# Reading a nanobody interface on holo-[acyl-carrier-protein] synthase

The starting design is a 115-residue nanobody that lies across the strands of its target, holo-[acyl-carrier-protein] synthase from Chlorobiaceae.

Target sequence: MVNHCDIGVDIVDIRRIRKSFEKYGDSFLRRVLTEKEISYCKGKKDMMPSVAARFAAKEAISKAVGSGISGGFSWRSVEIDNDEHGKPFMRVLDRSLGIQDSSISLSLSHDGDYAVAFVQIEC

Starting nanobody: QLQLVESGGGLVQAGGSMRLSCAASRNISNYLMGWHRQAPGKQRELVAKIYQQVTGYADSVKGRFTISRDNTKNTVYLQMNSLKVEDTAVYYCAAVEVRSLTLYWGQGTQVTVSS

This is the structural model for those sequences.
Amino acid sequence: MVNHCDIGVDIVDIRRIRKSFEKYGDSFLRRVLTEKEISYCKGKKDMMPSVAARFAAKEAISKAVGSGISGGFSWRSVEIDNDEHGKPFMRVLDRSLGIQDSSISLSLSHDGDYAVAFVQIEC
Amino acid sequence: QLQLVESGGGLVQAGGSMRLSCAASRNISNYLMGWHRQAPGKQRELVAKIYQQVTGYADSVKGRFTISRDNTKNTVYLQMNSLKVEDTAVYYCAAVEVRSLTLYWGQGTQVTVSS
Repeated sequence: MVNHCDIGVDIVDIRRIRKSFEKYGDSFLRRVLTEKEISYCKGKKDMMPSVAARFAAKEAISKAVGSGISGGFSWRSVEIDNDEHGKPFMRVLDRSLGIQDSSISLSLSHDGDYAVAFVQIEC
Repeated sequence: QLQLVESGGGLVQAGGSMRLSCAASRNISNYLMGWHRQAPGKQRELVAKIYQQVTGYADSVKGRFTISRDNTKNTVYLQMNSLKVEDTAVYYCAAVEVRSLTLYWGQGTQVTVSS
């Protein structure tokens, strides 16, 4: 068996993210999101779907790298950014991971009460 | 057009066990599969999820519930042990297609835990 591509996927309940933000405010966001991500999300009419999608994306990449969040991968090891057309992509901030930005495919979606993220690391 | 059909629900006494099944109409190896539940008057909540070999559980069910899958039968299972009255809910099978990120739901199966 040859596996040269790793995949992560996660689903996040937007309502749970909203409740956490209502309780803790910006300190909740700063634990997980970069200032650039927070700025982007706050520019939305309702920021919570975009916040939840980024949480899901960070969980997804942590699974694709095989460590999970508690296994040395931190919430801020990556940053979700958007190109000039609004397409999301993932930027690697922790270079010790040995992963190139260009090797990461990211997809985000949210519908109703859920946000979903898919990440693939190309070999 | 993924269809999900839950089965195995019913009435069980507290402390008992029950296994739920979710039969999928297609191969599920590239899906994030999960079980969610909704108790009367409450919001639907994630109970367990599985993608490939990686599982996750809600804190309220850790150590009591086990999610598993059989890709040859396109079926996902939820083994529920040490059941409590608060586990009473409609249990829904969910699937996320990893390429399209489309979320699919089953119609649900009732689990009732009596004291």

Numbering runs sequentially along each chain and follows no antibody scheme. Every structure and binding outcome here is a computer prediction, with nothing measured.

The binder's Leu32 (CDR1) and Tyr51 (CDR2) rest on the target strand running from Ile7 to Ile11. In CDR3, Val96, Val98, Leu101 and Leu103 cover a patch that includes target Tyr114, Val116 and Phe118. Binder Lys49 forms a salt bridge with target Asp10, and the framework meets target Arg15.

Each round makes one or more swaps in the template, the best nanobody so far, and is judged against it.

## CDR1 and CDR3 on the target's strands

What happens on changing leucine 103 to isoleucine? The swap is predicted to be neutral, and the template stays. The side chain keeps target Tyr114 and trades Ile11 for Val116, apparently an even exchange of nonpolar contacts.

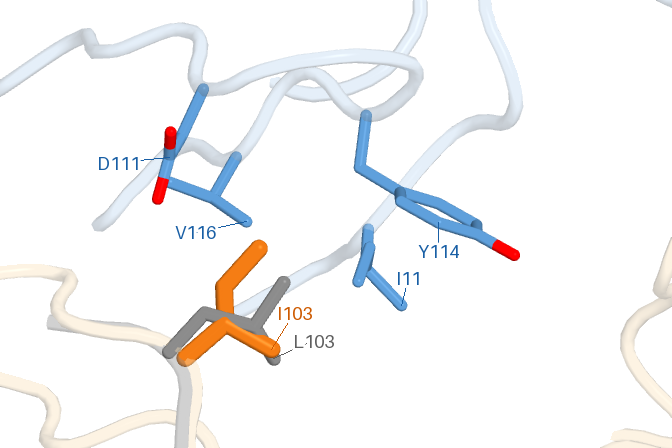
Leucine 103 (gray) to isoleucine (orange), with target Ile11, Tyr114 and Val116 in blue. Here and below, any dashes link polar atoms that lie close in one sampled model; the discussion ignores those that don't recur across predictions.

How does leucine 32 to phenylalanine fare? It is also computed to be neutral and is not kept. Leucine touches target Val9, Asp10 and Ile11, whereas the ring meets Ile7, Val9 and Phe118. Binder Val96 picks up target Ile11, so the surface may be covered about equally well.

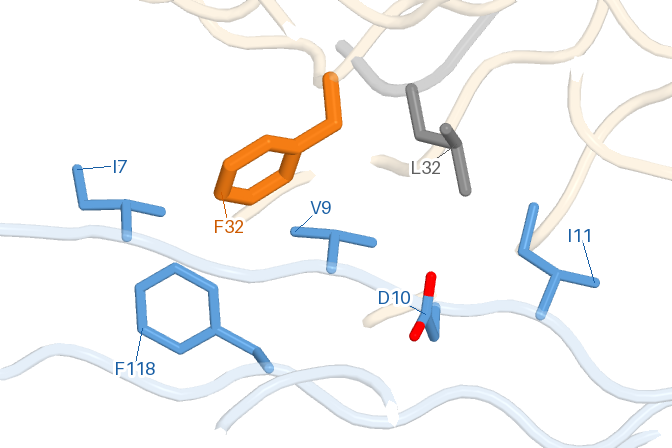
Leucine 32 to phenylalanine, beside target Ile7, Val9, Asp10, Ile11 and Phe118.

What follows from valine 96 to lysine? This variant is a poorer predicted binder. Valine rests against target Val116, but the lysine variant cannot be placed reliably. A long, charged side chain probably suits this nonpolar spot badly.

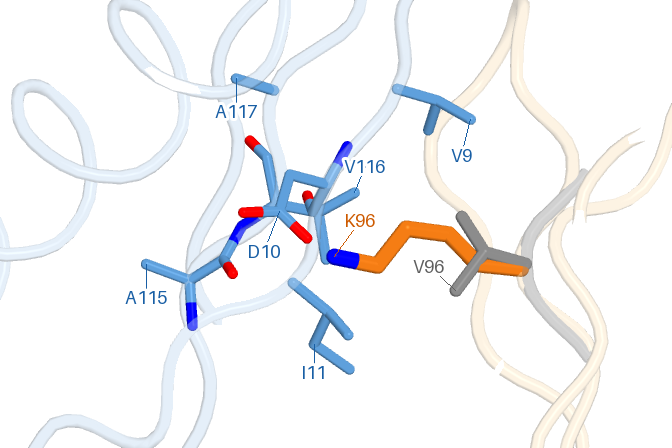
Valine 96 to lysine, overlaid on the earlier pose near target Val9, Ile11 and Val116.

What about leucine 32 to glycine together with valine 98 to proline? The pair is computed to be unfavorable. In the template, Leu32 covers target Val9 through Ile11 and Val98 meets target Phe118. The variant has no dependable binding geometry, and this round cannot separate the two swaps.

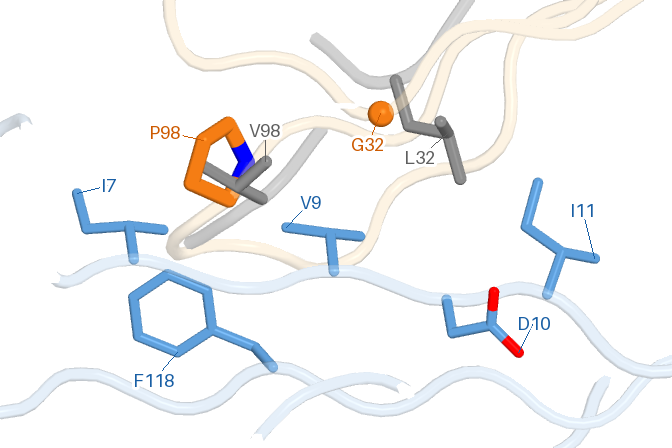
Leucine 32 to glycine and valine 98 to proline, with target Val9, Ile11 and Phe118.

How does valine 96 to methionine compare? It is predicted to be deleterious, so the starting design remains the template. Valine's contact with target Val116 gives way to an uncertain placement. Methionine is uncharged, which suggests that length or flexibility also matters here.

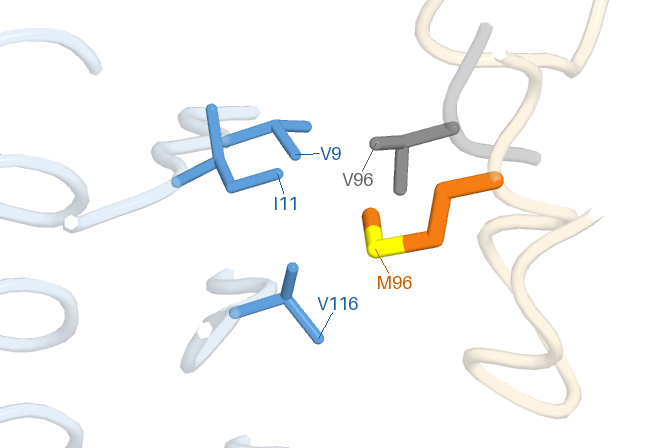
Valine 96 to methionine, near target Val9, Ile11 and Val116.

## CDR2 and the surface around target Lys63

What comes of tyrosine 51 to phenylalanine with valine 54 to phenylalanine? The pair is computed to be favorable and enters the template. Phe51 keeps target Ile7 and Val9 and adds Gly8. Val54 has no steady partner, whereas Phe54 lies against target Lys63 and the loop of Gly66, Ser67 and Gly68. The pose shifts, and binder His36 gains a hydrogen bond to target Tyr114. Broader packing may explain the gain, but neither swap can be credited alone.

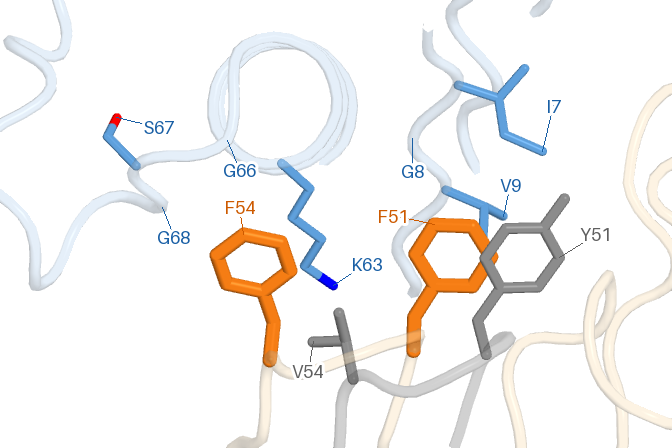
Tyrosine 51 and valine 54 to phenylalanine, with target Ile7 through Val9, Lys63 and Gly66 through Gly68.

What does phenylalanine 51 to valine do? It gives a poorer predicted binder. Valine touches target Val9 and Lys63 but loses Ile7 and Gly8, so the ring's reach along the strand appears to matter.

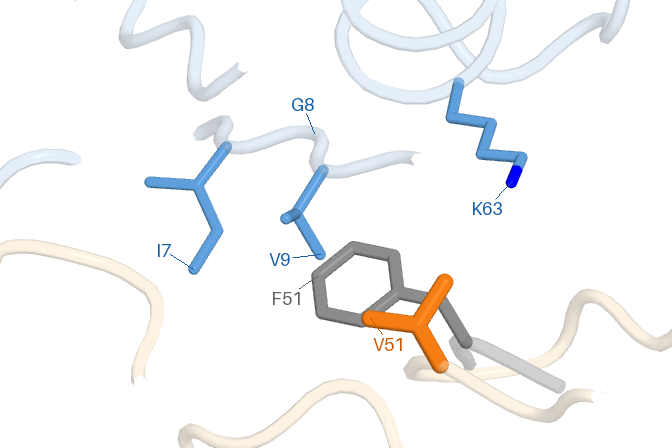
Phenylalanine 51 to valine, beside target Ile7, Gly8, Val9 and Lys63.

And phenylalanine 54 to asparagine? The swap is predicted to be neutral, and Phe54 stays. Asparagine leaves the target loop and only grazes Lys63, while binder Phe51 loses target Gly8. These contacts seem to contribute little.

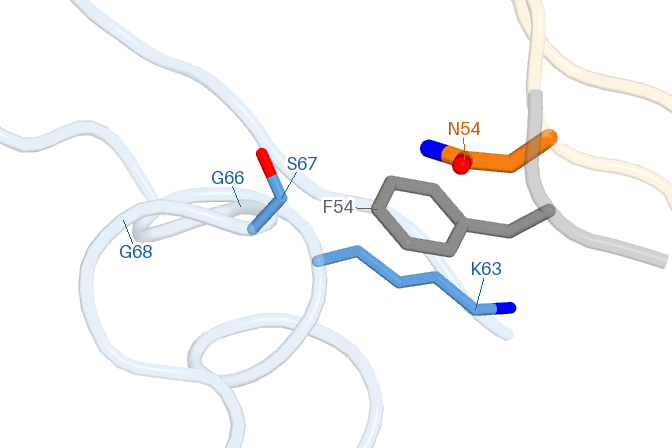
Phenylalanine 54 to asparagine, with target Lys63 and Gly66 through Gly68.

How does leucine 32 to aspartate fare alongside phenylalanine 54 to isoleucine? The pair is computed to be strongly unfavorable. The template's contacts with target Val9, Asp10 and the loop give way to no reliable arrangement. Placing a carboxylate near target Asp10 is a plausible cause, though the round does not isolate it.

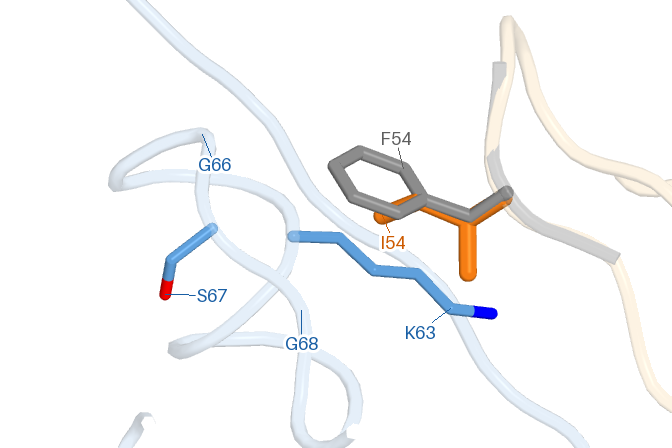
Phenylalanine 54 to isoleucine, overlaid on the earlier pose by target Lys63 and Gly66 through Gly68.

What is the effect of phenylalanine 54 to aspartate? Predicted binding is about unchanged, and the template stands. Like asparagine, aspartate gives up the loop and merely brushes target Lys63, and binder Phe51 again loses target Gly8. Position 54 appears to tolerate even a charge.

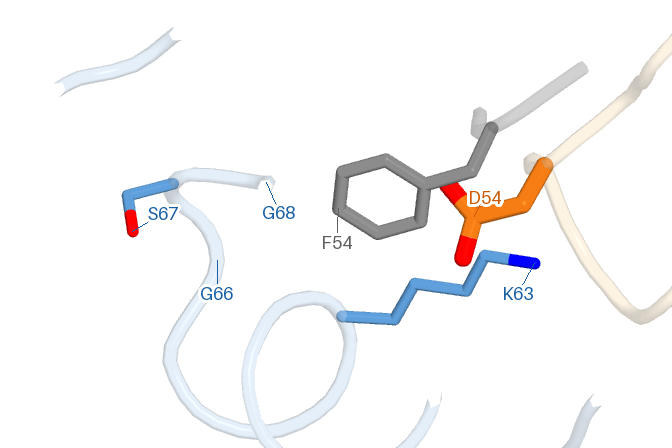
Phenylalanine 54 to aspartate, near target Lys63 and Gly66 through Gly68.

## CDR3 around target Val116

Where does valine 96 to leucine lead? It is predicted to be beneficial and is carried forward. Leucine keeps target Val116 and reaches Val9, although binder Leu101 loses target Leu108 and Ser109. A slightly larger branched side chain may fit this nonpolar space better.

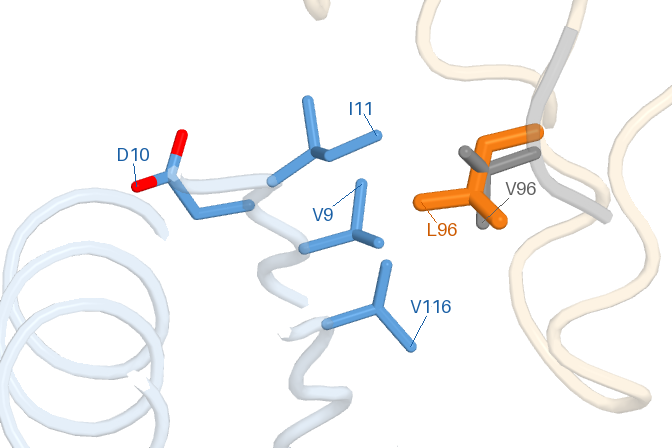
Valine 96 to leucine, among target Val9, Asp10, Ile11 and Val116.

What does leucine 103 to isoleucine do on this template? It makes a better predicted binder and is kept. Both side chains make only glancing contact with target Ile11, so the contacts do not explain the gain. Set beside the first round, this shows that a swap's effect can depend on the rest of the design.

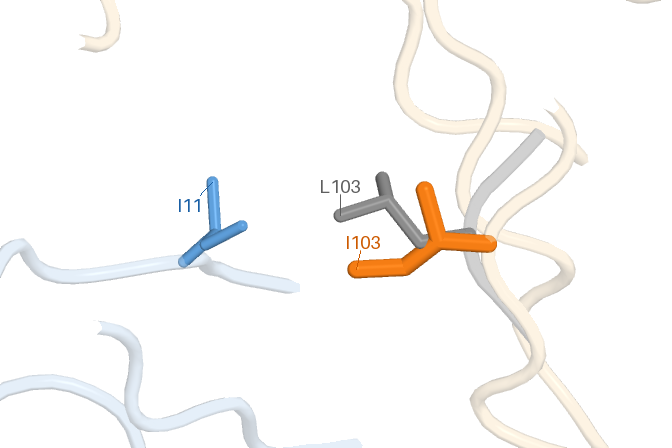
Leucine 103 to isoleucine, beside target Ile11.

What results from phenylalanine 54 to leucine with leucine 96 to valine? The combination is predicted to be strongly deleterious. Leu54 retains only target Lys63, and Val96 only target Val116. Despite some new CDR3 packing, binder Gln43 and Lys49 lose hydrogen bonds to target Arg15 and the Ile11 backbone, respectively, and Lys49 sits near the like charge of target Lys63. Undoing the leucine at 96 probably contributes, but each swap's share is unknown.

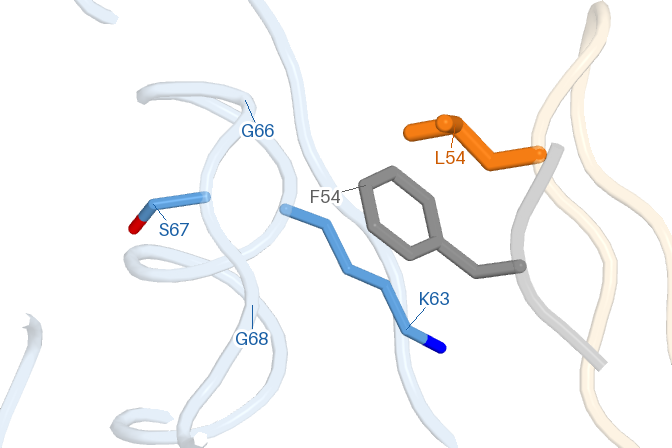
Phenylalanine 54 to leucine, with target Lys63 and Gly66 through Gly68.

How does leucine 96 to proline turn out? It is computed to be neutral, so Leu96 stays. Proline holds target Val116, but both it and binder Val98 lose target Val9. New contacts may compensate: binder Asn30, Phe51 and Leu101 reach target Ile7, Lys63 and Ser109, respectively.

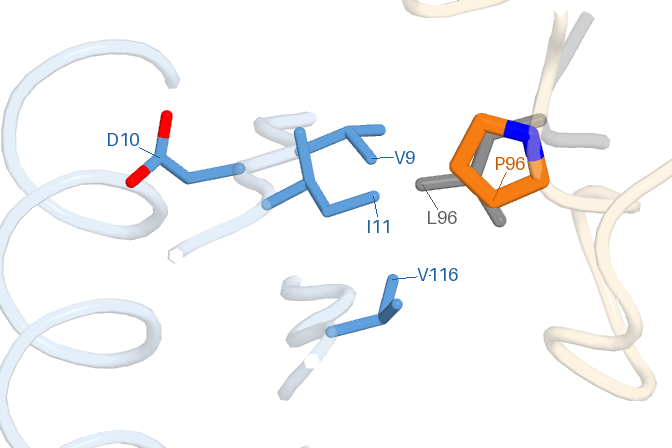
Leucine 96 to proline, near target Val9, Asp10, Ile11 and Val116.

What about phenylalanine 54 to aspartate with leucine 101 to methionine? The pair is computed to be unfavorable. The nanobody adopts a different pose, in which Asp54 has no steady partner and residue 101 leaves target Ser107 and Val116 for Arg16, Ile17 and Phe55. Since Asp54 alone is neutral on an earlier template, methionine is the likelier cause, though it is untested by itself.

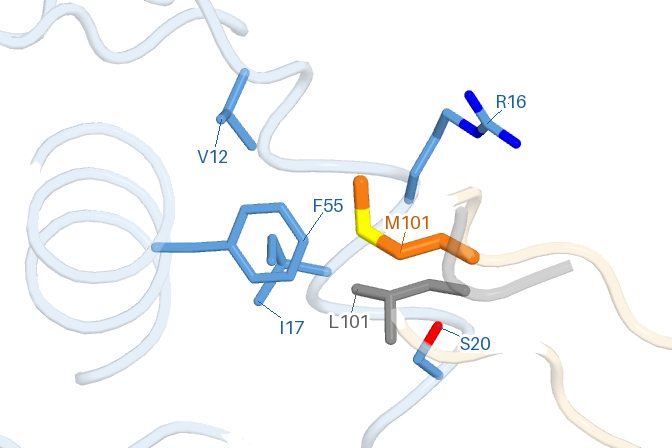
Leucine 101 to methionine, with the old binder overlaid on the new pose by target Arg16, Ile17 and Phe55.

## The patch around target Ile7, Val9 and Phe118

What does valine 98 to proline do by itself? It is predicted to be beneficial and joins the template. Proline keeps target Phe118 and trades Val9 for Ile7, while binder Asn30, Phe51 and Leu101 gain target Ile7, Lys63 and Ala117, respectively. Its ring may hold CDR3 in a suitable shape. That points to Gly32 as the problem in the earlier pairing, although the template differs.

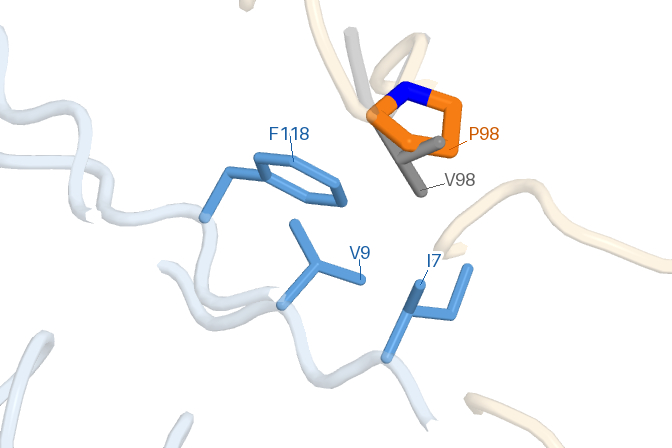
Valine 98 to proline, beside target Ile7, Val9 and Phe118.

How does leucine 96 to isoleucine compare? It is an equivalent predicted binder and is not adopted. Isoleucine keeps target Val116 and exchanges Val9 for Ile11. Binder Arg99 gains a backbone hydrogen bond with target Ser107, perhaps offset by binder Lys49 approaching target Lys63.

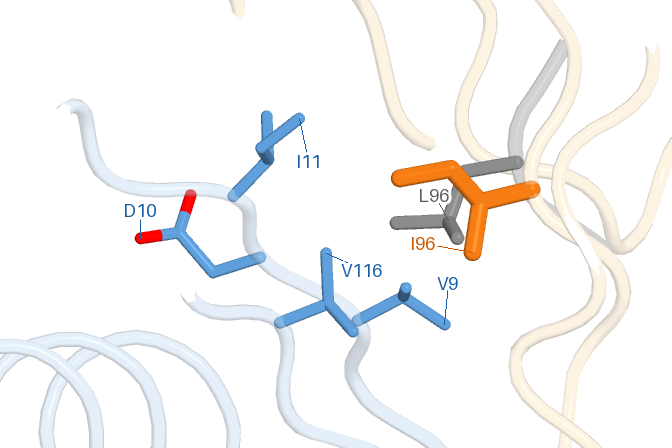
Leucine 96 to isoleucine, among target Val9, Asp10, Ile11 and Val116.

What follows from phenylalanine 51 to aspartate? The swap is computed to be strongly unfavorable. The ring spans target Ile7, Gly8, Val9 and Lys63, whereas the aspartate variant finds no trustworthy placement. Burying a small, charged group against this largely nonpolar surface is probably costly.

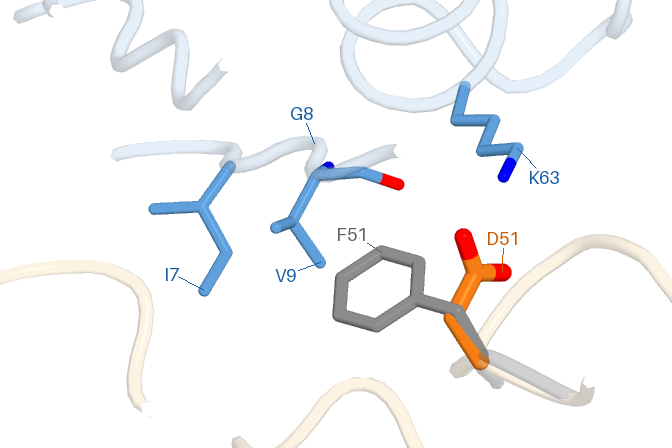
Phenylalanine 51 to aspartate, overlaid on the earlier pose by target Ile7, Gly8, Val9 and Lys63.

And leucine 101 to phenylalanine? It is predicted to be neutral, leaving the template unchanged. The ring keeps target Ser107, Leu108 and Val116 through Phe118, and adds Ser109. Losses elsewhere may cancel that gain, as binder Asn30 and Pro98 both let go of target Ile7.

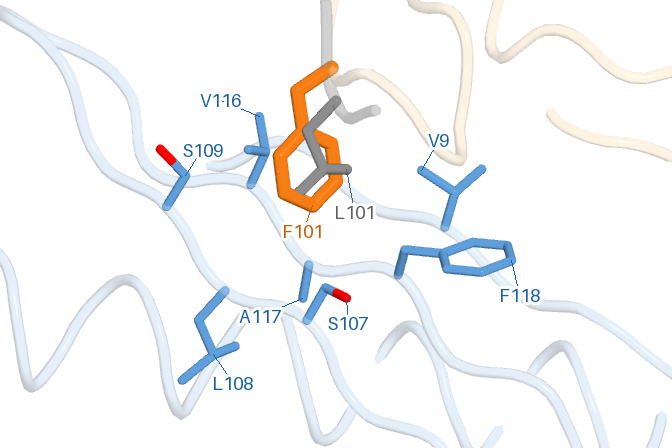
Leucine 101 to phenylalanine, with target Ser107 through Ser109 and Val116 through Phe118.

## The whole interface

The best design overall carries Phe51, Phe54, Leu96, Pro98 and Ile103. It is a far better predicted binder than the start, and its interface is modelled with confidence.

Its sequence: QLQLVESGGGLVQAGGSMRLSCAASRNISNYLMGWHRQAPGKQRELVAKIFQQFTGYADSVKGRFTISRDNTKNTVYLQMNSLKVEDTAVYYCAALEPRSLTIYWGQGTQVTVSS

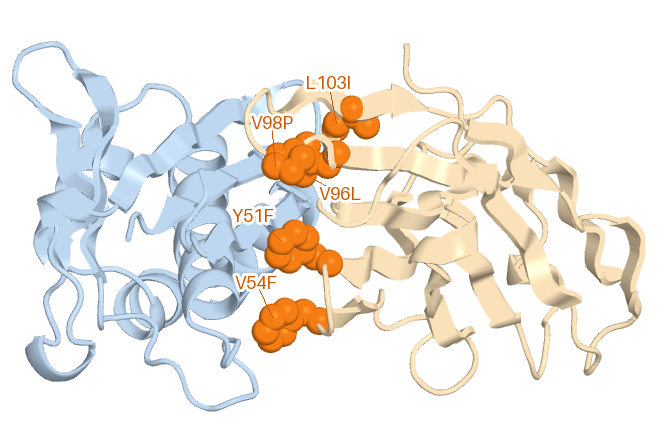
The final complex, with the target pale blue, the binder pale orange and side chains that differ from the start as orange spheres.

The predictions favor a binder that covers target Ile7, Val9, Val116 and Phe118 with well-fitted nonpolar side chains. That means an aromatic ring at 51, proline at 98, and leucine or phenylalanine at 32 and 101. Position 96 suits leucine, with isoleucine and proline comparable. Isoleucine at 103 helps in one setting and is neutral in another, while 54 tolerates polar replacements made singly.

Polar contacts, left untested by these swaps, surround that core in the model. Binder Lys49 and Asp59 form salt bridges with target Asp10 and Arg16, and the framework makes hydrogen bonds to target Arg15 and Tyr114.

The predictions disfavor valine or aspartate at 51 and long, flexible lysine or methionine at 96. On the weaker evidence of paired swaps, they also argue against glycine or aspartate at 32 and methionine at 101.